# Mutating a nanobody against a C40 family peptidase

The starting design is a nanobody (VHH) that sits against a C40 family peptidase from the Bacillus cereus group, using all three CDR loops and part of its framework.

Target sequence: MWGGKNPTQGFDCSGLTSWGLKQIGIDLPSYALSQYELTTPINPSEAQPGDLIFFKGTYQSPDHISHVGFYIDENTMYDSQNAGIGYHNWKTPYWQQHFAGIHRVKR

Starting nanobody: EVQLVESGGGQVETGGSLRLSCQASGSVSSIILMAWFRQRPGKEREFVATIGGIGDPTTYGSSVKGRFTISRDNAKSTVYLQMNSLKPEDTAVYYCYALMLLSRSWGQGTQVTVSS

A model of the two together, with the target as the first chain:
Amino acid sequence: MWGGKNPTQGFDCSGLTSWGLKQIGIDLPSYALSQYELTTPINPSEAQPGDLIFFKGTYQSPDHISHVGFYIDENTMYDSQNAGIGYHNWKTPYWQQHFAGIHRVKR
Amino acid sequence: EVQLVESGGGQVETGGSLRLSCQASGSVSSIILMAWFRQRPGKEREFVATIGGIGDPTTYGSSVKGRFTISRDNAKSTVYLQMNSLKPEDTAVYYCYALMLLSRSWGQGTQVTVSS
């Protein structure tokens, strides 16, 4: 859901990650670029469950970052897409072309 | 650490209902989300339903939406999967899952068998 920030409205990509982290007491803005800038880049080979995974150019936007989700494992992310929230393979050619990094949330 | 224990599996007829439970213990306040996955015979493990660590949001796989409901009882640290209108293709081992920062946990699984 574009613009969604909570369960009542539904979630866009950064709304989902913001809401998820709020459940454990971590407040991040509901904007993918802000989440990218406020979190620490991690070597993708060292990614762990619960890290954030970022993408660029998934739609027309002046922002460098256009999509974010939760890293689950080397093939899987938990994110909100146009068809809804779910577990998706980020190793497909499309997502790999748009990959912008994995970042760690500091407690 | 978080430990997960599933229960509630069994055999039912097509069209029947079952309720699965997953009790979490340990560092339960660190849970970002809990989910149910299932592994059908000969298939890879697939997503079924997700609920946030304190109850929201909920999401569902397309094959179960409208028939399955995920919920939680925070006082018991327990997540439920109410499965209605069951079909033979729902036969699977159902696994509970929890996501935390820098870690994850899986339960050992509970068998659900839907007979025609």
């Amino acid at each position: 859901m574009w613009g969604g920030k909570n369960p009542t409205q539904g979630f866009d990509c950064s709304g989902l990650t913001s809401w998820g982290l709020k459940q454990i007491g971590i407040d991040l803005p509901s904007y993918a670029l802000s989440q990218y800038e406020l979190t620490t880049p991690i070597n993708p080979s060292e990614a762990q469950p619960g890290d954030l995974i970022f993408f660029k150019g998934t739609y027309q936007s002046p922002d460098h970052i256009s999509h974010v989700g939760f890293y689950i494992d080397e093939n899987t992310m938990y994110d909100s897409q146009n068809a809804g929230i779910g577990y998706h393979n980020w190793k497909t050619p499309y997502w790999q072309q748009h990959f912008a990094g994995i970042h760690r949330v500091k407690r | 650490e978080v430990q997960l224990v599933e229960s509630g599996g069994g055999q039912v007829e097509t069209g029947g209902s079952l309720r699965l439970s997953c009790q979490a213990s340990g560092s339960v306040s660190s849970i970002i989300l809990m989910a149910w996955f299932r592994q059908r015979p000969g298939k890879e493990r697939e997503f079924v339903a997700t609920i946030g660590g304190i109850g929201d949001p909920t999401t569902y796989g397309s094959s179960v939406k409208g028939r399955f409901t995920i919920s939680r009882d925070n006082a018991k640290s327990t997540v439920y999967l109410q499965m209605n209108s069951l079909k033979p293709e729902d036969t699977a081992v159902y696994y509970c899952y929890a996501l935390m920062l820098l870690s994850r946990s899986w339960g050992q699984g509970t068998q659900v068998t839907v007979s025609s």

Numbering runs sequentially along each chain and follows no antibody scheme. In CDR1, Ile32 rests on target Gly20, Ile24 and Phe70, and Leu33 on target Tyr78. Framework residues Phe37 and Phe47 meet target Tyr87. In CDR2, Thr50 lies against target Tyr78 and hydrogen-bonds to Tyr87, while Ile54, Asp56, Pro57 and Thr59 cover target Gln23, Trp19 and Ile85. CDR3 places Leu99 over target Pro49, Gly50, Phe70 and Ile72, and Leu102 makes a backbone hydrogen bond with that proline.

All structures and binding outcomes here are computed predictions, and none is measured. Each round mutates the parent, meaning the best design so far.

## Round 1: Y97K and L102A

Q: What do Y97K and L102A do in CDR3?

A: Computed binding falls sharply, and the variant cannot be placed reliably. In the parent, Tyr97 only grazes target Ile72 and Tyr87, while Leu102 lies against target Gln48 and Arg104. The new charge or the shorter side chain could be responsible.

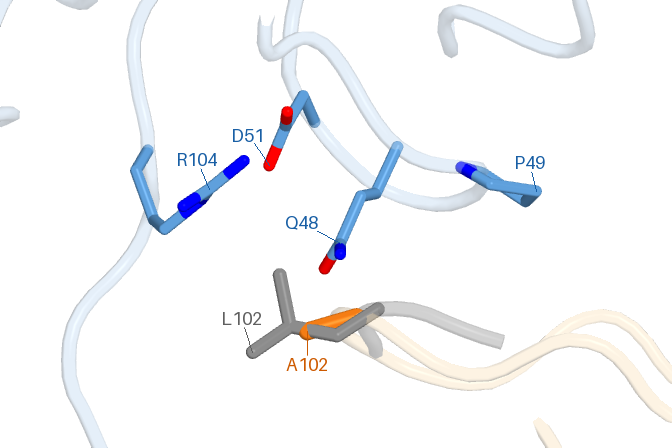
L102A beside target Gln48, Pro49 and Arg104, with the old side chain gray, the new one orange and target residues blue. Here and below, any dashes link polar atoms that lie close in one sampled model; the description keeps to bonds found in a majority of the models.

## Round 2: G53S and L99F

Q: How does G53S in CDR2 fare with L99F in CDR3?

A: The pair is predicted to bind far worse, with no dependable binding geometry. Gly53 skims target Gln23 in the parent, and Leu99 nestles among target Pro49, Gly50, Phe70 and Ile72. A rigid ring may fit that patch poorly, although the serine could also contribute.

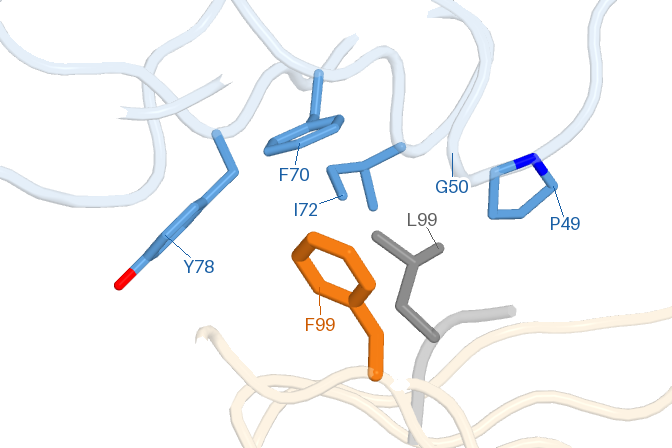
L99F among target Pro49, Gly50, Phe70 and Ile72.

## Round 3: L33F and L101S

Q: What follows from replacing two leucines, through L33F and L101S?

A: The variant underperforms badly in silico, and its position becomes uncertain. The parent's Leu33 contacts target Tyr78, and its Leu101 contacts target Ile24. Phenylalanine may crowd the first site, while small, polar serine offers little hydrophobic surface to the second.

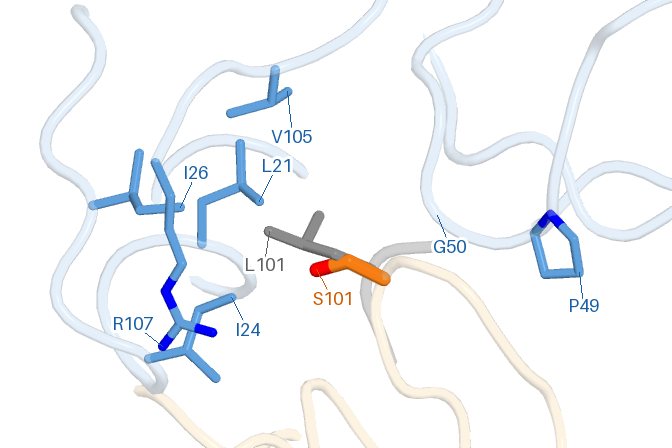
L101S laid onto the parent's pose, near target Leu21, Ile24 and Ile26.

## Round 4: P57F and R104H

Q: What happens with P57F in CDR2 and R104H in CDR3?

A: This design is predicted to bind far better and becomes the parent. Binder residue 57 still lies against target Trp19, and binder residue 104 against target Pro49, so the contacts alone do not explain the gain. Phenylalanine plausibly gives the tryptophan a broader aromatic partner, but neither mutation is tested alone.

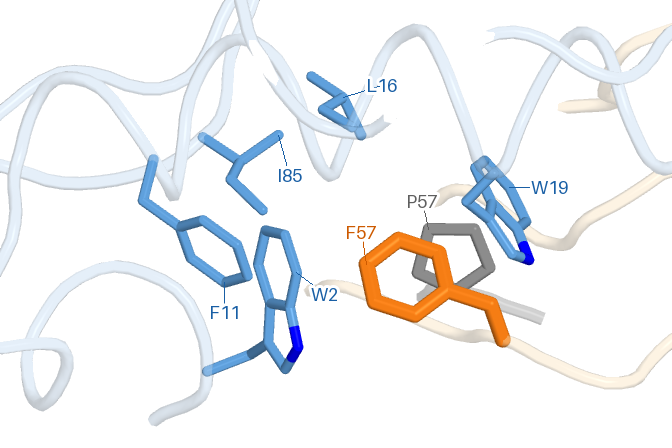
P57F near target Phe11, Trp19 and Ile85.

## Round 5: I32Y and G52H

Q: How does the interface respond to the rings of I32Y and G52H?

A: They are predicted to destabilize the complex greatly. Tyr32 keeps target Ile24 and Phe70 but loses Gly20. Where Gly52 only brushes target Gln23, His52 meets target Trp19 and Tyr78, hydrogen-bonding to the latter. Meanwhile, binder Thr50 loses target Tyr78, and binder Leu99 loses target Gly50 and Phe70. The added bulk seems to disturb established packing.

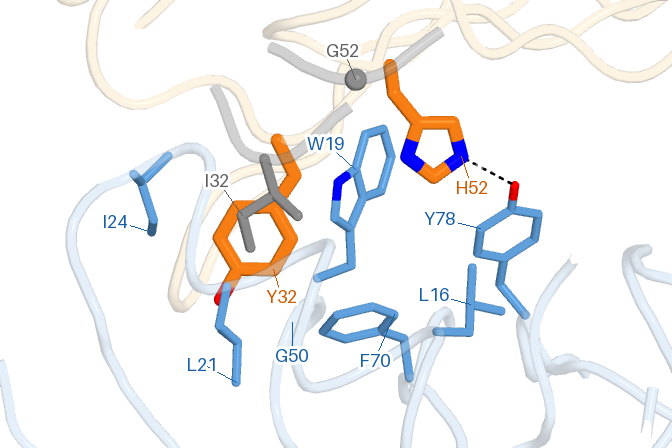
I32Y and G52H with target Trp19, Ile24, Phe70 and Tyr78.

## Round 6: T50V and L99V

Q: What comes of introducing two valines, T50V and L99V?

A: Computed binding drops steeply, and no clear pose emerges. Thr50, against target Tyr78 in the parent, gives up its hydroxyl. Valine is also shorter than Leu99 and may fail to span the patch from target Pro49 to Phe70 and Ile72.

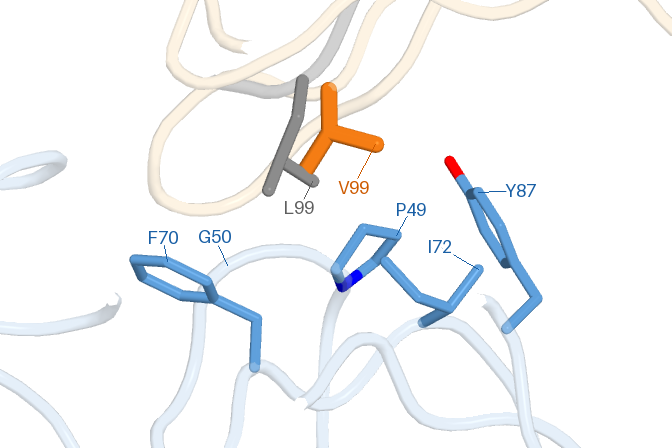
L99V facing target Pro49, Phe70 and Ile72.

## Round 7: T50M and S103M

Q: What about two methionines, T50M and S103M?

A: The combination is predicted to be highly damaging. Met50 still rests on target Tyr78, and Met103 keeps serine's backbone hydrogen bond with target Pro49. These preserved contacts leave the loss unexplained.

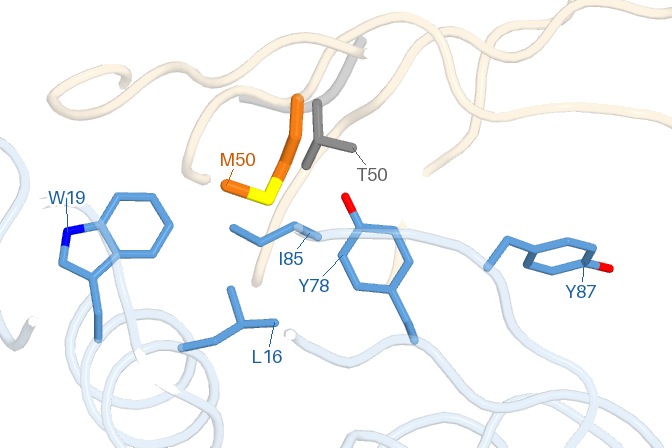
T50M beside target Trp19, Tyr78 and Tyr87.

## Round 8: I54G and S103G

Q: What is the effect of removing side chains with I54G and S103G?

A: Computed binding is about the same, and the parent stays. Gly54 only grazes target Gln23, where isoleucine packs against it. Gly103 retains the bond to target Pro49, which runs between backbones and needs no side chain. Neither side chain appears essential.

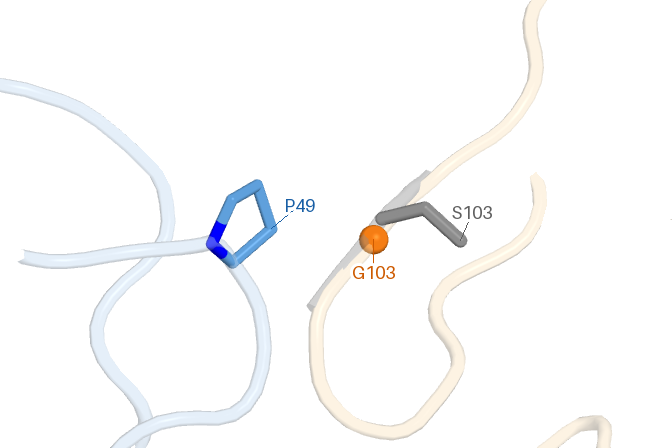
S103G next to target Pro49.

## Round 9: G53N and T59F

Q: How do G53N and T59F play out in CDR2?

A: The variant is predicted to bind worse. Asn53, like glycine, scarcely reaches target Gln23, and Phe59 sits on target Ile85 as threonine does. The larger side chains find no new partners, though that alone does not explain the decline.

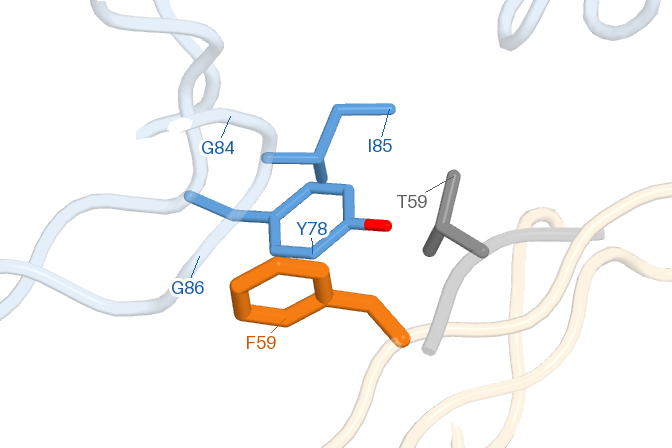
T59F near target Tyr78 and Ile85.

## Round 10: I54K and G55D

Q: What do the neighboring charges of I54K and G55D bring?

A: They are predicted to stabilize the complex, and both are carried forward. Lys54 keeps the packing against target Gln23 and adds a backbone hydrogen bond to it. Gly55 has no steady partner, whereas Asp55 rests on target Trp19 and hydrogen-bonds to both Trp19 and Gln23.

The indole and amide groups of those target residues are natural donors for a carboxylate. This network may outweigh the packing lost between binder Thr50 and target Tyr78, and between binder Leu99 and target Gly50. Credit belongs to the pair.

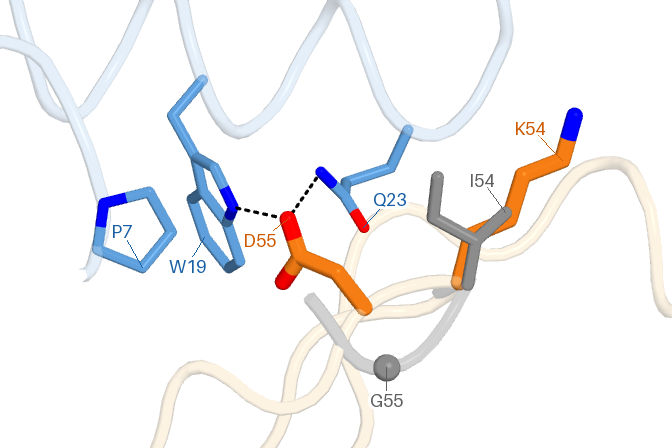
G55D and I54K with target Pro7, Trp19 and Gln23.

## Round 11: I32K and L99F

Q: How does the new parent take I32K with L99F?

A: Predicted binding is far weaker, and the nanobody has no reliable placement. Lysine puts a charge where Ile32 meets the nonpolar target residues Gly20, Ile24 and Phe70, which is probably costly. Phenylalanine may again fit poorly where Leu99 meets target Pro49, Phe70 and Ile72.

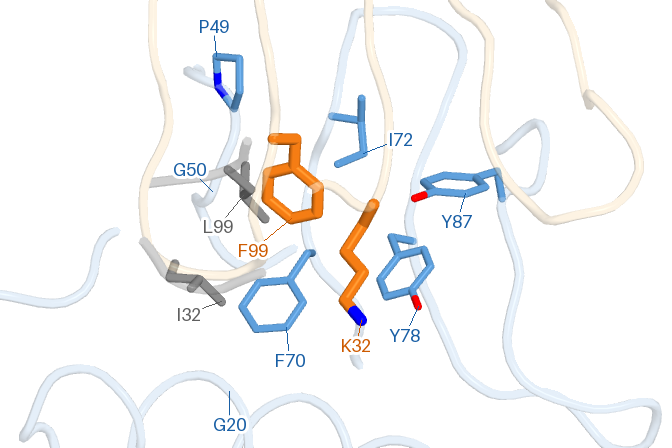
L99F and I32K near target Gly20, Pro49, Phe70 and Ile72.

## Round 12: L33Q and F57Y

Q: What results from adding polar groups through L33Q and F57Y?

A: Computed binding goes down. Gln33 keeps target Tyr78 and adds a hydrogen bond to target Tyr87, and binder Thr50 regains its packing on Tyr78. However, the parent's Phe57 by now touches target Pro7, Phe11, Trp19 and Ile85, and Tyr57 retains only Ile85. Its hydroxyl may be unwelcome in that hydrophobic cluster.

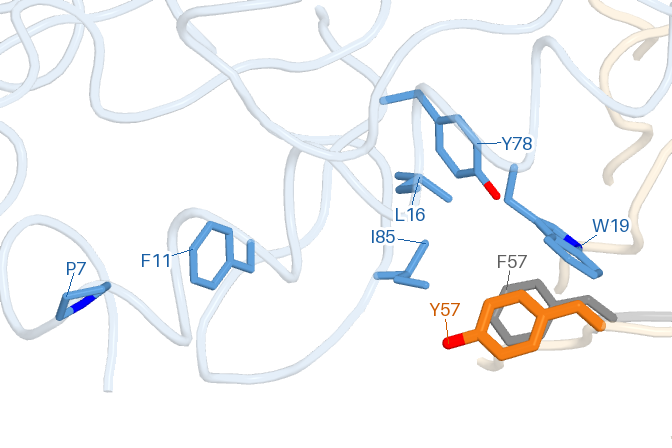
F57Y among target Pro7, Phe11, Trp19 and Ile85.

## Round 13: D55F and L99V

Q: Where do D55F and L99V lead?

A: The design underperforms severely in silico and lacks a trustworthy pose. Phenylalanine cannot make the side-chain hydrogen bonds that link Asp55 to target Trp19 and Gln23. Shortening Leu99 may also loosen its hold on target Pro49, Phe70 and Ile72.

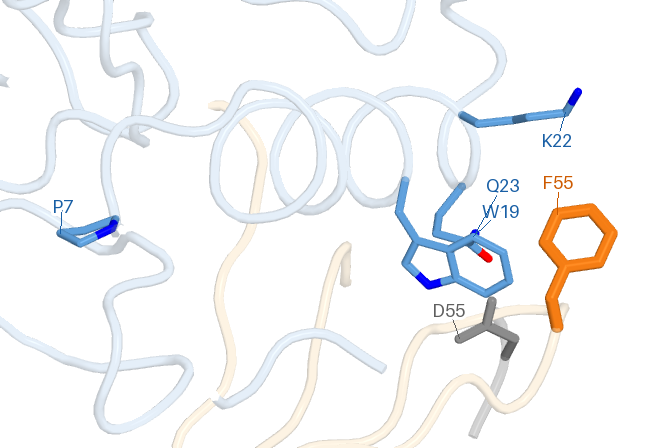
D55F beside target Trp19, Lys22 and Gln23.

## Round 14: L101F and S103F

Q: What if CDR3 receives two aromatic rings, L101F and S103F?

A: A large loss of binding is predicted, with the arrangement left unresolved. In the parent, Leu101 leans on target Ile24, and Ser103 bonds through its backbone to target Pro49. The rings may prevent the loop from seating there.

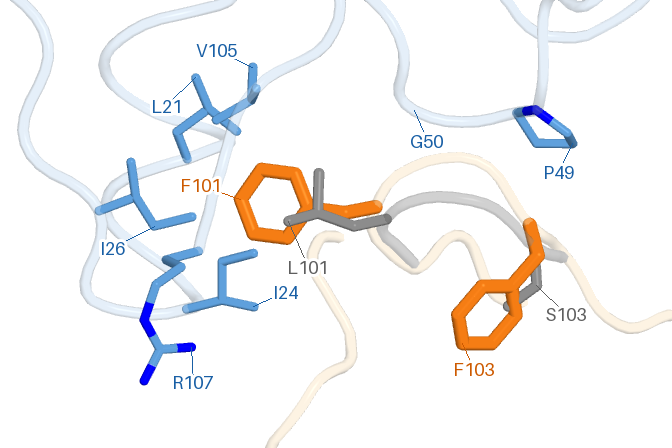
L101F and S103F laid onto the parent's pose, near target Ile24, Pro49 and Val105.

## Round 15: I32V and G52R

Q: How do I32V and G52R affect the complex?

A: They are predicted to destabilize it strongly, and no convincing pose remains. Valine trims the side chain that covers target Gly20, Ile24 and Phe70. Arginine adds bulk and charge where Gly52 just skirts target Trp19 and Gln23. Space at binder position 52 may be tight, though both of its substitutions accompany a change at 32.

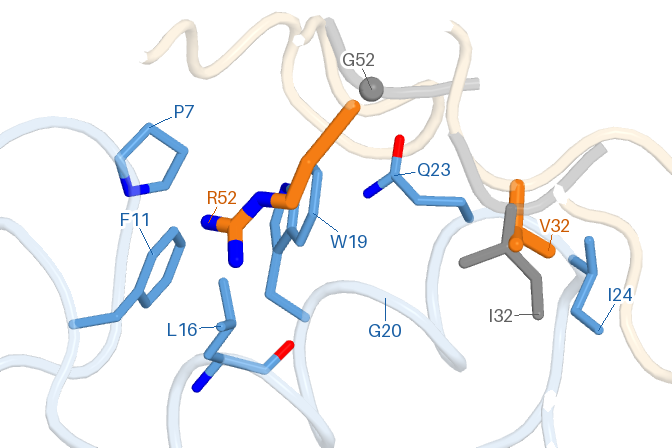
I32V and G52R laid onto the parent's pose, near target Trp19, Gly20, Gln23 and Ile24.

## Round 16: L33M and L102G

Q: What do L33M and L102G change?

A: The pair is predicted to be tolerated, with no clear gain or loss, so the parent is kept. Met33 holds target Tyr78 and also reaches Tyr87. Gly102 gives up target Gln48 and Arg104 but preserves the backbone bond to target Pro49. Binder Leu99 and Leu101 both gain contact with target Gly50, so gains and losses may cancel.

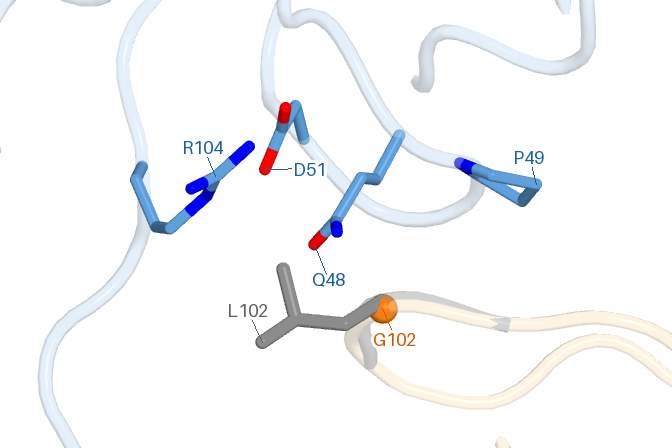
L102G beside target Gln48, Pro49 and Arg104.

## Round 17: T50F and S103M

Q: How does T50F fare alongside S103M?

A: This variant is predicted to bind much worse. Phe50 trades threonine's hydrogen bond to target Tyr87 for packing against target Trp19, Tyr78 and Ile85, and binder Phe47 loses Tyr87 too. Met103 keeps the backbone bond to target Pro49, while Lys54 gains a hydrogen bond to the backbone of target Gln23. The additions apparently fail to compensate, though S103M, also present in round 7, may share the blame.

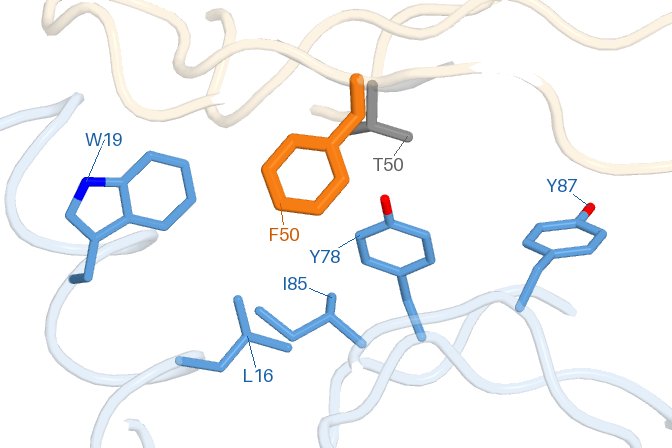
T50F among target Trp19, Tyr78, Ile85 and Tyr87.

## Round 18: S30I and I31D

Q: What happens in CDR1 with S30I and I31D?

A: Computed binding goes down by a wide margin. Ile30 settles against target Ile24, which serine only brushes, and binder Gly53 gains a backbone hydrogen bond to target Gln23. Asp31, like isoleucine, hardly reaches target Gln23 and Ile24. These contacts do not account for the drop; one possibility is that Ile31 helps shape the loop.

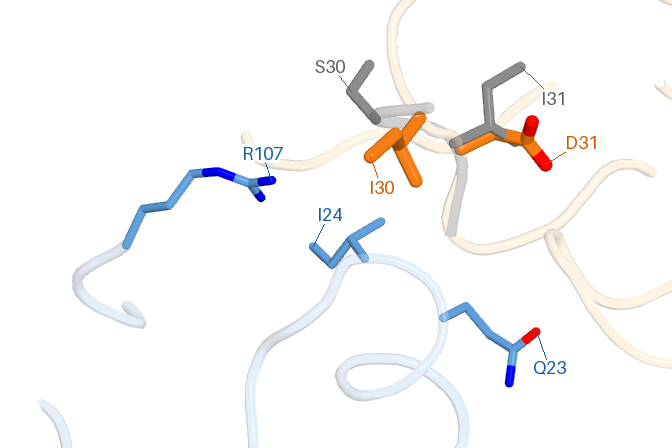
I31D and S30I near target Gln23, Ile24 and Arg107.

## The final design: I54K, G55D, P57F and R104H

The best design is the one from round 10, which includes the round 4 mutations. It is predicted to bind far better than the start, with a confidently modelled interface.

Final nanobody: EVQLVESGGGQVETGGSLRLSCQASGSVSSIILMAWFRQRPGKEREFVATIGGKDDFTTYGSSVKGRFTISRDNAKSTVYLQMNSLKPEDTAVYYCYALMLLSHSWGQGTQVTVSS

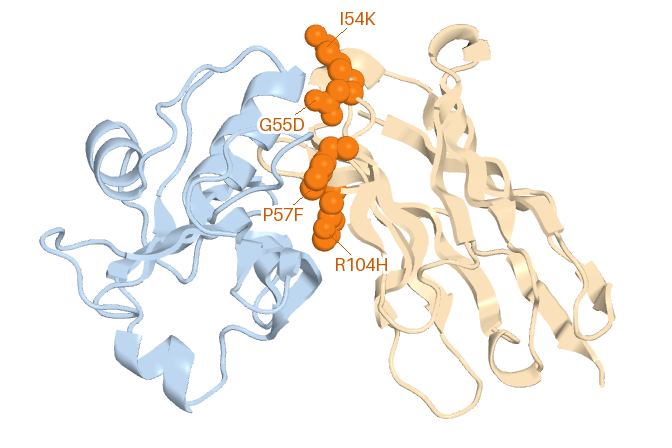
The whole final complex, with the target pale blue, the binder pale orange and side chains that differ from the start as orange spheres.

## What this target wants from a binder

The predictions favor an aliphatic core: Ile32 on target Gly20, Ile24 and Phe70, Leu99 on target Pro49, Phe70 and Ile72, and Leu101 on target Ile24. Around target Tyr78 and Tyr87, they favor leucine or methionine at binder position 33, the framework rings Phe37 and Phe47, and a small hydrogen-bonding threonine at 50.

In CDR2, the favored design sets Phe57 in the hydrophobic cluster around target Trp19, while Lys54 and Asp55 supply hydrogen bonds to the target helix. In CDR3, His104 rests on target Pro49, and positions 102 and 103 hold that proline through their backbones, each tolerating glycine in the pair tested.

The predictions argue against resizing Ile32 or Leu99, placing charge at binder positions 31 or 32, and adding bulk at 50, 52 or 103. Because every mutation comes paired with another, these preferences for individual positions remain inferences.